The target was the TetR family transcriptional regulator C-terminal domain-containing protein from Microbacterium lacticum: MRSKRVVQLYSTLLAASLEAGNDVGRQYFFSDRFARLRARITADFELEQQAGRMRADVPAAHIAALLIAASDGLQIQWLLEPSVGLETTLRTFATLLAPPS

The starting binder was an antibody Fv with these heavy-chain and light-chain sequences: VH: EVKLLESGGGLVKPGGSLKLSCTASGIKLRRYYLSWVRQIPEKRLEWVASITNIGKTHYPDSVAGRFTISRDNVRNILYLQMSSLRSEDTALYYCARGNALEYWGQGTLVTVSS VL: DIVMTQAAFSNPVTLGTSASISCRSTKSLQTEYGVNLLYWYLQKPGQSPQLLIYQGTKRASGVPNRFSSSGSGTDFTLRISRVEAEDVGVYYCAQNNFKTFTFGGGTKLEIK

The predicted pose of the binder on its target:
Amino acid sequence: MRSKRVVQLYSTLLAASLEAGNDVGRQYFFSDRFARLRARITADFELEQQAGRMRADVPAAHIAALLIAASDGLQIQWLLEPSVGLETTLRTFATLLAPPS
Amino acid sequence: EVKLLESGGGLVKPGGSLKLSCTASGIKLRRYYLSWVRQIPEKRLEWVASITNIGKTHYPDSVAGRFTISRDNVRNILYLQMSSLRSEDTALYYCARGNALEYWGQGTLVTVSS
Amino acid sequence: DIVMTQAAFSNPVTLGTSASISCRSTKSLQTEYGVNLLYWYLQKPGQSPQLLIYQGTKRASGVPNRFSSSGSGTDFTLRISRVEAEDVGVYYCAQNNFKTFTFGGGTKLEIK
Repeated sequence: MRSKRVVQLYSTLLAASLEAGNDVGRQYFFSDRFARLRARITADFELEQQAGRMRADVPAAHIAALLIAASDGLQIQWLLEPSVGLETTLRTFATLLAPPS
Repeated sequence: EVKLLESGGGLVKPGGSLKLSCTASGIKLRRYYLSWVRQIPEKRLEWVASITNIGKTHYPDSVAGRFTISRDNVRNILYLQMSSLRSEDTALYYCARGNALEYWGQGTLVTVSS
Repeated sequence: DIVMTQAAFSNPVTLGTSASISCRSTKSLQTEYGVNLLYWYLQKPGQSPQLLIYQGTKRASGVPNRFSSSGSGTDFTLRISRVEAEDVGVYYCAQNNFKTFTFGGGTKLEIK
């Protein structure tokens, strides 16, 4: 279970890193963090595509980027409305990744 | 170490039937895309059947209605039931695992001859 | 119906030099999302086929980086730099559109 305080801090720091004319070091930290996370998730998804468990007609890197975006965006929604089902919504997203019929 | 082993090949007359098996060690076949591919000696490869991780099957027109792919996930075995066999079905039959066919067995020879 | 075409033989190559093998399809193998559903296999003498390249350009586990694939849509090339004696065999391209799987006729790599 994630702490609301941790999610709040993360979202605040990310938003601050995007402001024009602000700390370039913080912008590089978040940019580098996202790149490493995308690369790791992409590699895992390529294995799932090879196995035939995940759709292989789309780039694994796009699926990884979309997963990260959905997770971060759902955390923001959860901060504003705690009844938003983060885990259940991400499971729904996972069903959309099944191999095409 | 993943190993696939085909068996059940042999000599059969035209119009006959044969059931091939593919056993696997070092991996469970459950939830994998699985295929049968055949090869006439020293000639091209020809795909003949696939079964998805959820059990959906696909066949080329050349064998549709005559061949049935199935699996037993408990026994960890892939099958190919062949019926109405023709001389052009003579080939070495491989089983292969995955969307990219990343693992292949060594093949079992099926000979269809009068 | 998708047809995959390869020449039956490559030009013979000297060990340590580069070889190229061409593959052409009658329909684009590129999905609307940009993935090329193109695969390369090597069948060494007396052995089963082995996967070299998947999804157009990605090397399978354990495949040396001297194997590379390029191209998009309908025209693809497998390149082997610094050819070794163990590279002898028949190279197949293939497509998998999740309904059918189609192999080319194979290209035999020959050493001078």

The site spanned the end of a target helix, bearing E46, Q49, Q50 and A51, and the following loop, G52 to P59. The heavy chain gathered around the helix end, while the light chain lay mainly along the loop and formed a salt bridge from its K58 to target E46. Each chain is numbered sequentially, not by an antibody scheme.

All structures and effects on binding were computational judgements from a predicted interface, not measurements. Each candidate was compared with the parent sequence, meaning the best design up to that point.

## Candidate 1: heavy-chain 98

The edit was G to Y at position 98 in CDR-H3, where glycine only grazed target Q50. With tyrosine present, the binder's hold was predicted to loosen. The complex could not be modelled reliably, perhaps because a ring needed more room than glycine had left. The parent sequence stayed.

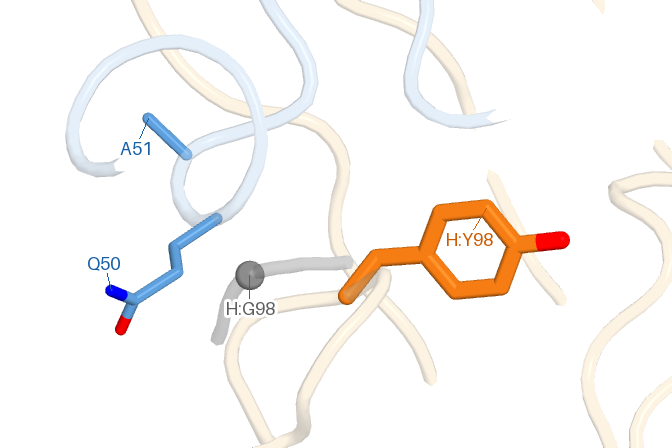
Heavy-chain G to Y at position 98, overlaid on the parent pose near target Q50 and A51, with the old side chain gray, the new one orange and target residues blue. Only one of the repeated predictions is pictured each time, with dashes for its possible hydrogen bonds; the description keeps to bonds found in a majority of the models.

## Candidate 2: heavy-chain 99

The edit was N to D at position 99. The asparagine hydrogen-bonded to the backbone of target Q49 and lay against Q50, with which it shared a backbone-to-backbone hydrogen bond. The edit impaired predicted binding and was dropped. No dependable pose emerged. A helix end exposes carbonyl oxygens, which probably made poor neighbours for a carboxylate.

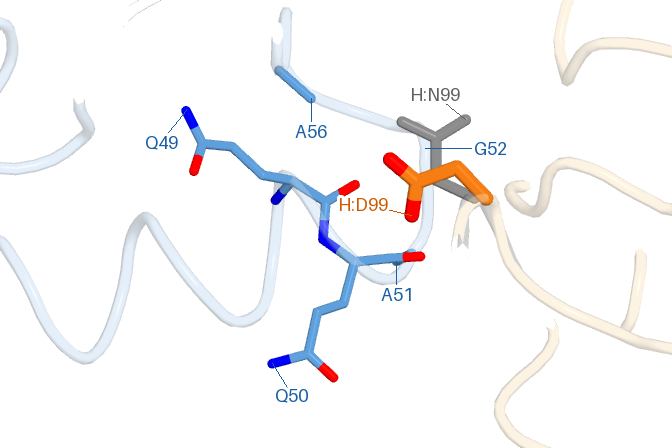
Heavy-chain N to D at position 99, overlaid on the parent pose beside target Q49, Q50 and A51.

## Candidate 3: light-chain 33

The edit was Y to S at position 33 in CDR-L1, whose ring rested on target D57 and V58. The variant was predicted to bind about as strongly and was not adopted. Serine touched only V58, while heavy-chain E102 gained contact with target Q50. The ring seemed dispensable, at least with serine in its place.

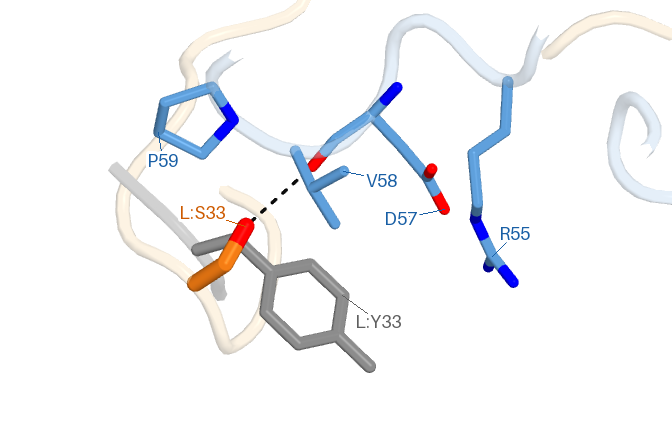
Light-chain Y to S at position 33, with target D57, V58 and P59.

## Candidate 4: light-chain 31

The edit was T to V at position 31. The threonine sat against target D57 and hydrogen-bonded to its backbone. Predicted binding trailed that of the parent sequence, which was retained, and the variant's placement was uncertain. Valine has nearly the same shape but no hydroxyl, suggesting that the hydrogen bond mattered.

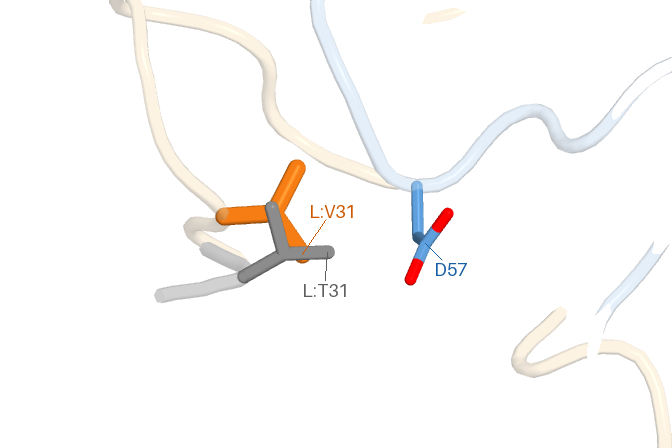
Light-chain T to V at position 31, overlaid on the parent pose at target D57.

## Candidate 5: heavy-chain 98

The edit was G to F at position 98, again replacing the glycine that brushed target Q50. The computed outcome was negative for binding, and glycine stayed. No reliable pose was found. Since phenylalanine fared like tyrosine, bulk was a likelier cause than the hydroxyl.

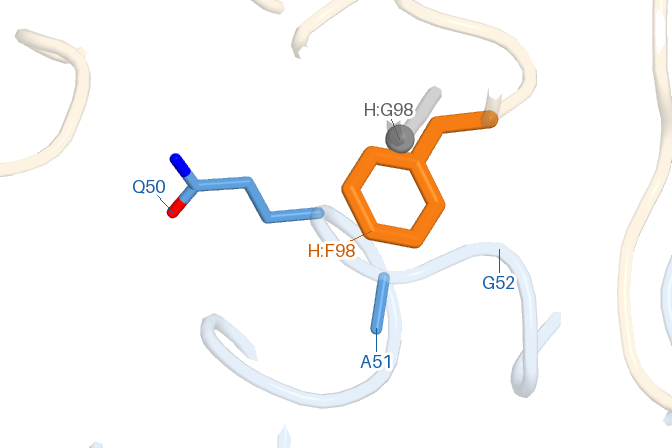
Heavy-chain G to F at position 98, with target Q50, A51 and G52.

## Candidate 6: light-chain 55

The edit was Q to D at position 55 in CDR-L2, which lightly touched target Q49 and A56. The model indicated that it probably impaired binding, and it was discarded. Without a settled pose the cause was unclear, though a shorter, charged side chain may have suited this edge of the loop poorly.

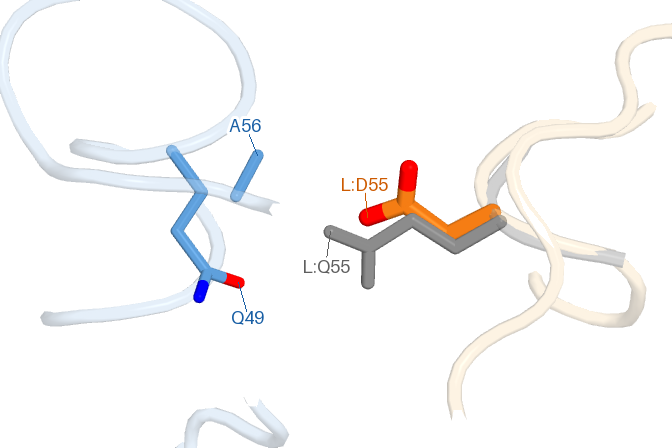
Light-chain Q to D at position 55, overlaid on the parent pose near target Q49 and A56.

## Candidate 7: light-chain 31

The edit was T to D at position 31, replacing the threonine bonded to the backbone of target D57. Given aspartate, the hold was expected to slacken, so threonine remained. The arrangement was again uncertain. Like valine, aspartate lacked the hydroxyl, and its charge may also have been repelled by D57.

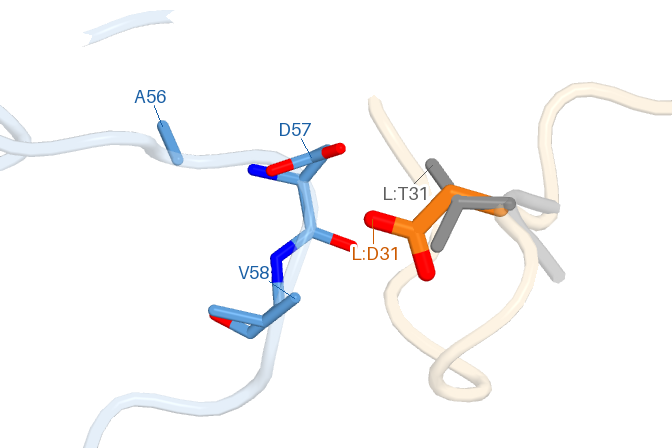
Light-chain T to D at position 31, overlaid on the parent pose beside target A56, D57 and V58.

## Candidate 8: heavy-chain 33

The edit was Y to F at position 33 in CDR-H1, whose backbone hydrogen-bonded to that of target A51. It left predicted binding essentially unmoved and was not carried forward. The bond persisted, and heavy-chain E102 came against target Q50. A contact made through the main chain presumably had no need of the tyrosine hydroxyl.

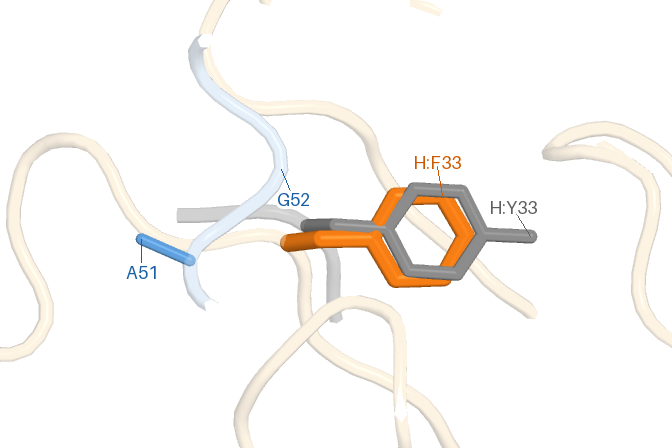
Heavy-chain Y to F at position 33, with target A51 and G52.

## Candidate 9: heavy-chain 32 and 102, light-chain 31 and 58

The heavy-chain edits were Y to F at position 32, which rested on target A51, and E to Q at position 102, which skimmed Q50 and A51. The light-chain edits were T to K at position 31, bonded to target D57, and K to Y at position 58, paired with target E46.

The variant was predicted to bind less strongly and was set aside. It had no trustworthy pose. Removing both a hydrogen bond and a salt bridge was a plausible cause, but no single edit could be blamed.

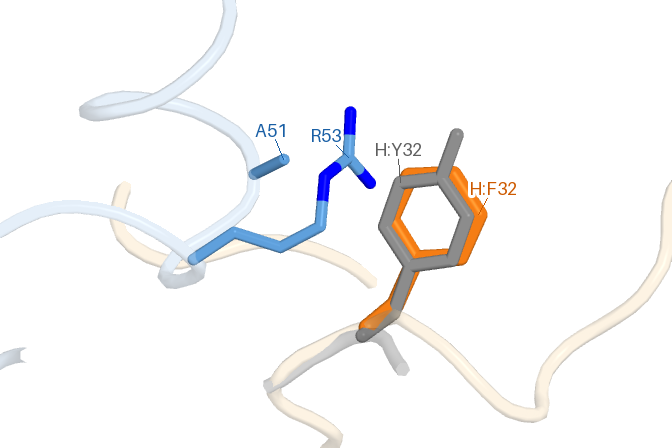
Heavy-chain Y to F at position 32, overlaid on the parent pose near target A51 and R53.

## Candidate 10: light-chain 33

The edit was Y to V at position 33, replacing the ring that covered target D57 and V58. Modelled binding fell behind that of the parent sequence, which stayed. The pose was unresolved. Because serine had been tolerated, losing the ring could not alone explain this; valine's branched, nonpolar side chain may have fitted badly.

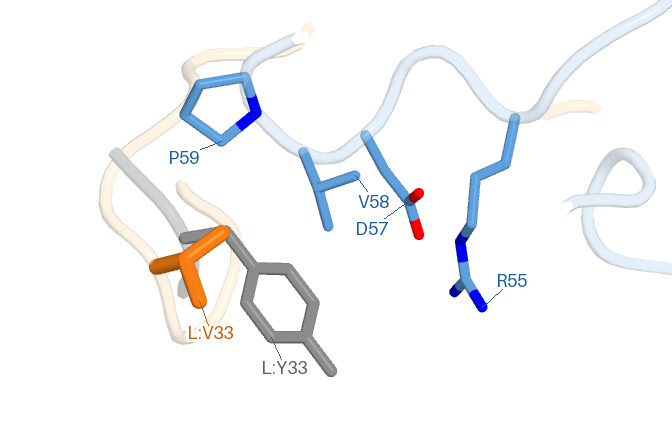
Light-chain Y to V at position 33, with target D57, V58 and P59.

## Candidate 11: heavy-chain 100

The edit was A to Y at position 100 in CDR-H3, where alanine scarcely reached target Q50. The computed outcome was strongly positive for binding, and this became the parent sequence.

The tyrosine lay against Q50, while heavy-chain N53 gained contact with target G52 and heavy-chain E102 with Q50. An aromatic ring offers a broad face to a glutamine side chain, and here it probably filled space that alanine had left empty.

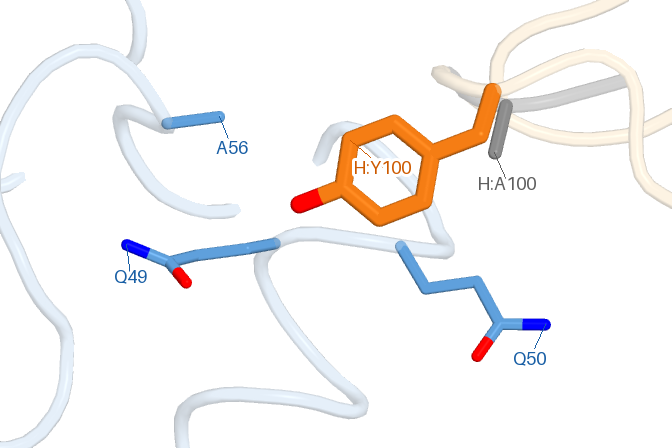
Heavy-chain A to Y at position 100, with target Q49, Q50 and A56.

## Candidate 12: heavy-chain 32 and 98, light-chain 31 and 33

The heavy-chain edits were Y to F at position 32, against target A51, and G to E at position 98, near Q50. The light-chain edits were T to R at position 31, bonded to target D57, and Y to W at position 33, against D57 and V58.

Together they were predicted to impair binding severely, and none was kept. No credible pose emerged. Their effects were inseparable, although the glycine and threonine had each resisted replacement before.

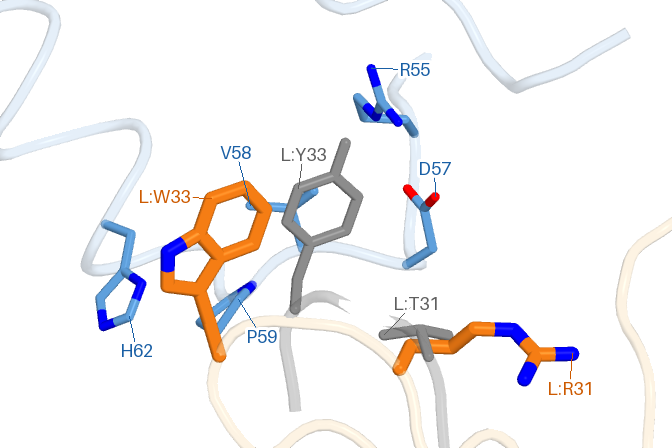
Light-chain Y to W at position 33 and T to R at position 31, overlaid on the parent pose along target R55, D57, V58 and P59.

## Candidate 13: heavy-chain 99, light-chain 57 and 98

The heavy-chain edit was N to Q at position 99, which hydrogen-bonded to the backbones of target Q49 and Q50 and touched G52. The light-chain edits were T to S at position 57, without steady target contact, and F to Y at position 98 in CDR-L3, against target A56 and D57.

With all three present, the hold was predicted to tighten, and they entered the parent sequence. Heavy-chain Q99 kept the Q50 backbone bond but lost the bond to Q49. Light-chain Y98 hydrogen-bonded to the backbone of target A56 and reached P100. Heavy-chain Y100 gained contact with target A56 and light-chain L37 with D57, while heavy-chain N53 left target G52. The added hydroxyl was an attractive explanation, but it was not tested alone.

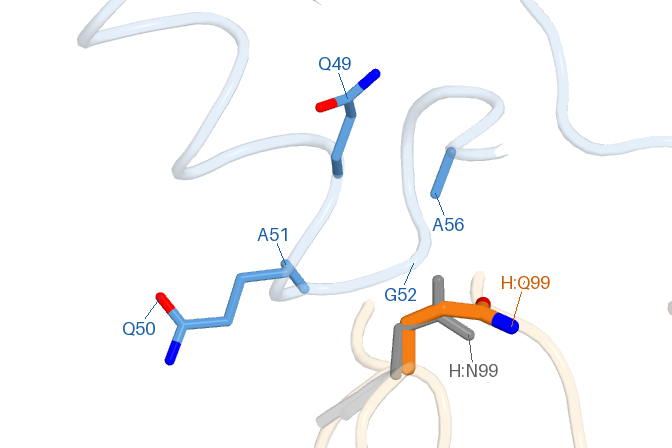
Heavy-chain N to Q at position 99, with target Q49, Q50, G52 and A56.

## Candidate 14: heavy-chain 32 and 100, light-chain 37 and 98

The heavy-chain edits were Y to L at position 32, against target A51, and Y to F at position 100, against Q50 and A56. The light-chain edits were L to K at position 37, touching target D57, and Y to M at position 98, bonded to A56 and touching P100.

The combination sharply impaired computed binding and was rejected. The binder could not be placed with confidence. Losing two rings and a backbone-directed hydrogen bond may have contributed, in unknown proportions.

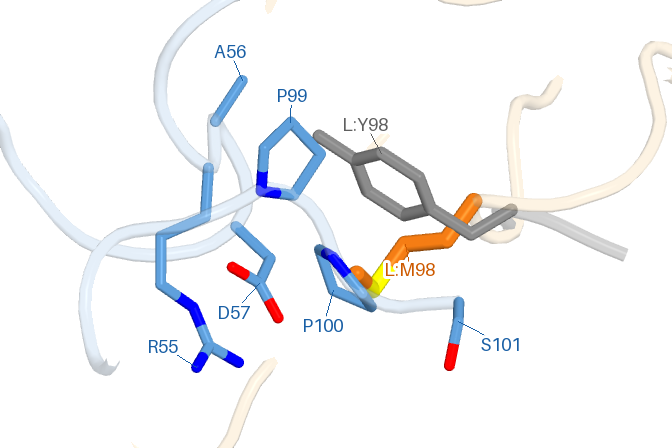
Light-chain Y to M at position 98, overlaid on the parent pose near target A56, D57 and P100.

## Candidate 15: heavy-chain 33, 53 and 100, light-chain 37

The heavy-chain edits were Y to N at position 33, bonded to target A51; N to H at position 53, touching target R53; and Y to F at position 100, against Q50 and A56. The light-chain edit was L to F at position 37, beside target D57.

The variant was expected to bind less strongly, so the parent sequence stood. Yet the old contacts survived, and heavy-chain N33 added target G52, heavy-chain F100 added Q49, and light-chain F37 added A56. Heavy-chain R31 also came close to target R53. Repulsion between those arginines may have offset the extra contacts, though no edit was isolated.

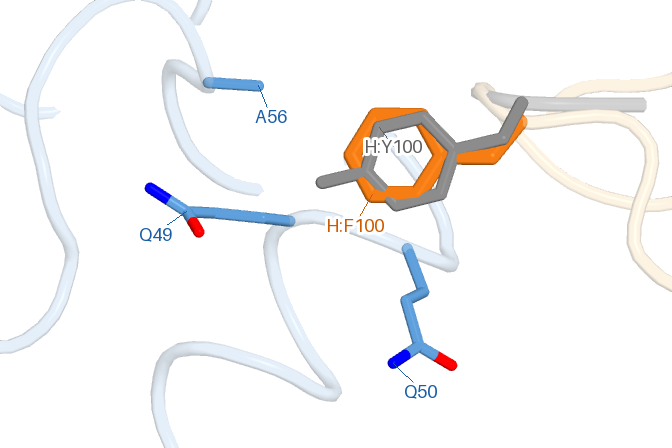
Heavy-chain Y to F at position 100, with target Q49, Q50 and A56.

## Candidate 16: heavy-chain 53, 54 and 102, light-chain 59

The heavy-chain edits were N to Y at position 53, touching target R53; I to K at position 54; and E to G at position 102, by then hydrogen-bonded to target Q50. The light-chain edit was R to L at position 59. Neither heavy-chain I54 nor light-chain R59 had steady target contact.

Predicted binding surpassed that of the parent sequence, and all four edits were carried forward. Heavy-chain Y53 lay against target R53 and P99, while the other three new residues made no lasting contact. Aromatic rings pair well with arginine and proline, which may have outweighed the lost Q50 bond, but the gain belonged to the set.

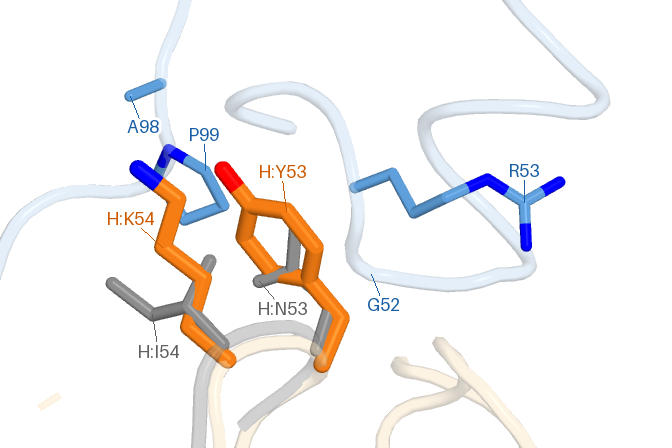
Heavy-chain N to Y at position 53 and I to K at position 54, with target G52, R53 and P99.

## Candidate 17: heavy-chain 98

The edit was G to H at position 98, where glycine still just grazed target Q50. The computed outcome was strongly negative for binding, and glycine was retained. Histidine did press against Q50, but heavy-chain R31 drew near the like-charged target R53. The added bulk probably disturbed the fit, consistent with the earlier rings here.

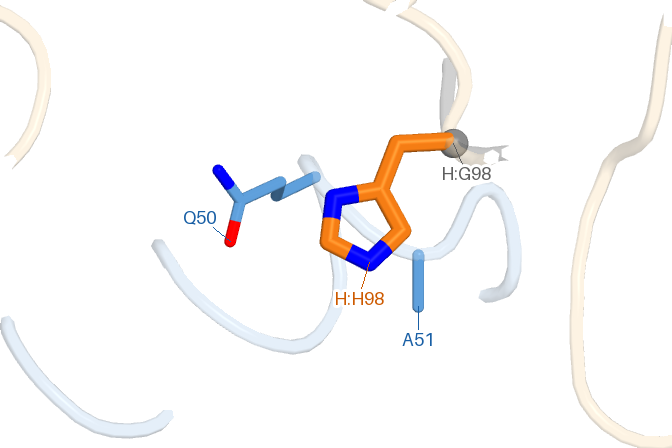
Heavy-chain G to H at position 98, with target Q50 and A51.

## Candidate 18: heavy-chain 98 and 99, light-chain 33

The heavy-chain edits were G to T at position 98, near target Q50, and Q to I at position 99, bonded to the Q50 backbone. The light-chain edit was Y to F at position 33, against target D57 and V58.

In the model, these probably impaired binding greatly, and they were dropped. No convincing pose formed. Two adjacent branched residues may have distorted CDR-H3, although the three edits could not be disentangled.

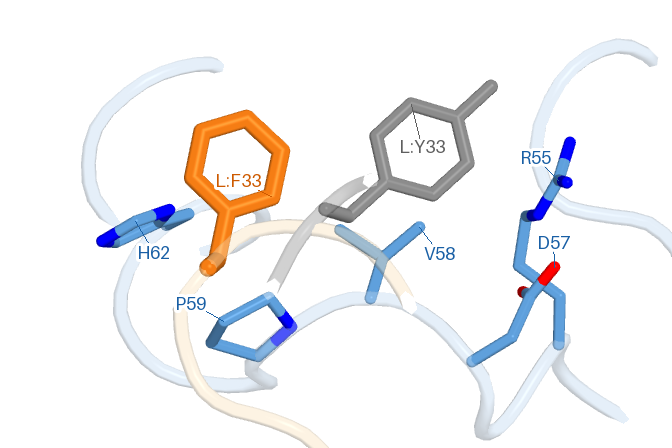
Light-chain Y to F at position 33, overlaid on the parent pose beside target D57, V58 and P59.

## The resulting design

The best design overall was candidate 16, which also carried the edits of candidates 11 and 13: VH: EVKLLESGGGLVKPGGSLKLSCTASGIKLRRYYLSWVRQIPEKRLEWVASITYKGKTHYPDSVAGRFTISRDNVRNILYLQMSSLRSEDTALYYCARGQYLGYWGQGTLVTVSS VL: DIVMTQAAFSNPVTLGTSASISCRSTKSLQTEYGVNLLYWYLQKPGQSPQLLIYQGSKLASGVPNRFSSSGSGTDFTLRISRVEAEDVGVYYCAQNNYKTFTFGGGTKLEIK

It was predicted to bind far better than the starting antibody, through a confidently modelled interface.

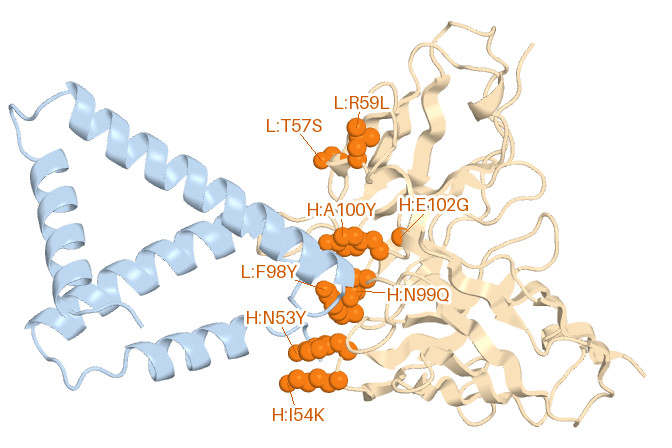
The final complex, with the target pale blue, the binder pale orange and side chains that differ from the start as orange spheres.

## What the target wanted

At the helix end, the predictions favored tyrosine at heavy-chain 100 against target Q49, Q50 and A56, the only single edit that improved computed binding. Heavy-chain 33 and 99 supplied backbone bonds to target A51 and Q50. Position 33 accepted either tyrosine or phenylalanine, and 99 suited a neutral amide. Heavy-chain Y32 covered target A51, and heavy-chain Y53, gained within a group, spanned target R53 and P99.

Along the loop, they favored uncharged polar side chains that could reach the target backbone: light-chain T31 for D57, and light-chain Q55 and Y98 for A56. Light-chain Y33, V35 and L37 provided packing across target D57 to P59, and light-chain K58 kept its salt bridge with target E46, though these last three were never edited alone.

The predictions disfavored every replacement tried for heavy-chain G98 or light-chain T31, aspartate at heavy-chain 99 or light-chain 55, and valine at light-chain 33. Poses that brought heavy-chain R31 close to the charge of target R53 also fared poorly, even when they added contacts elsewhere.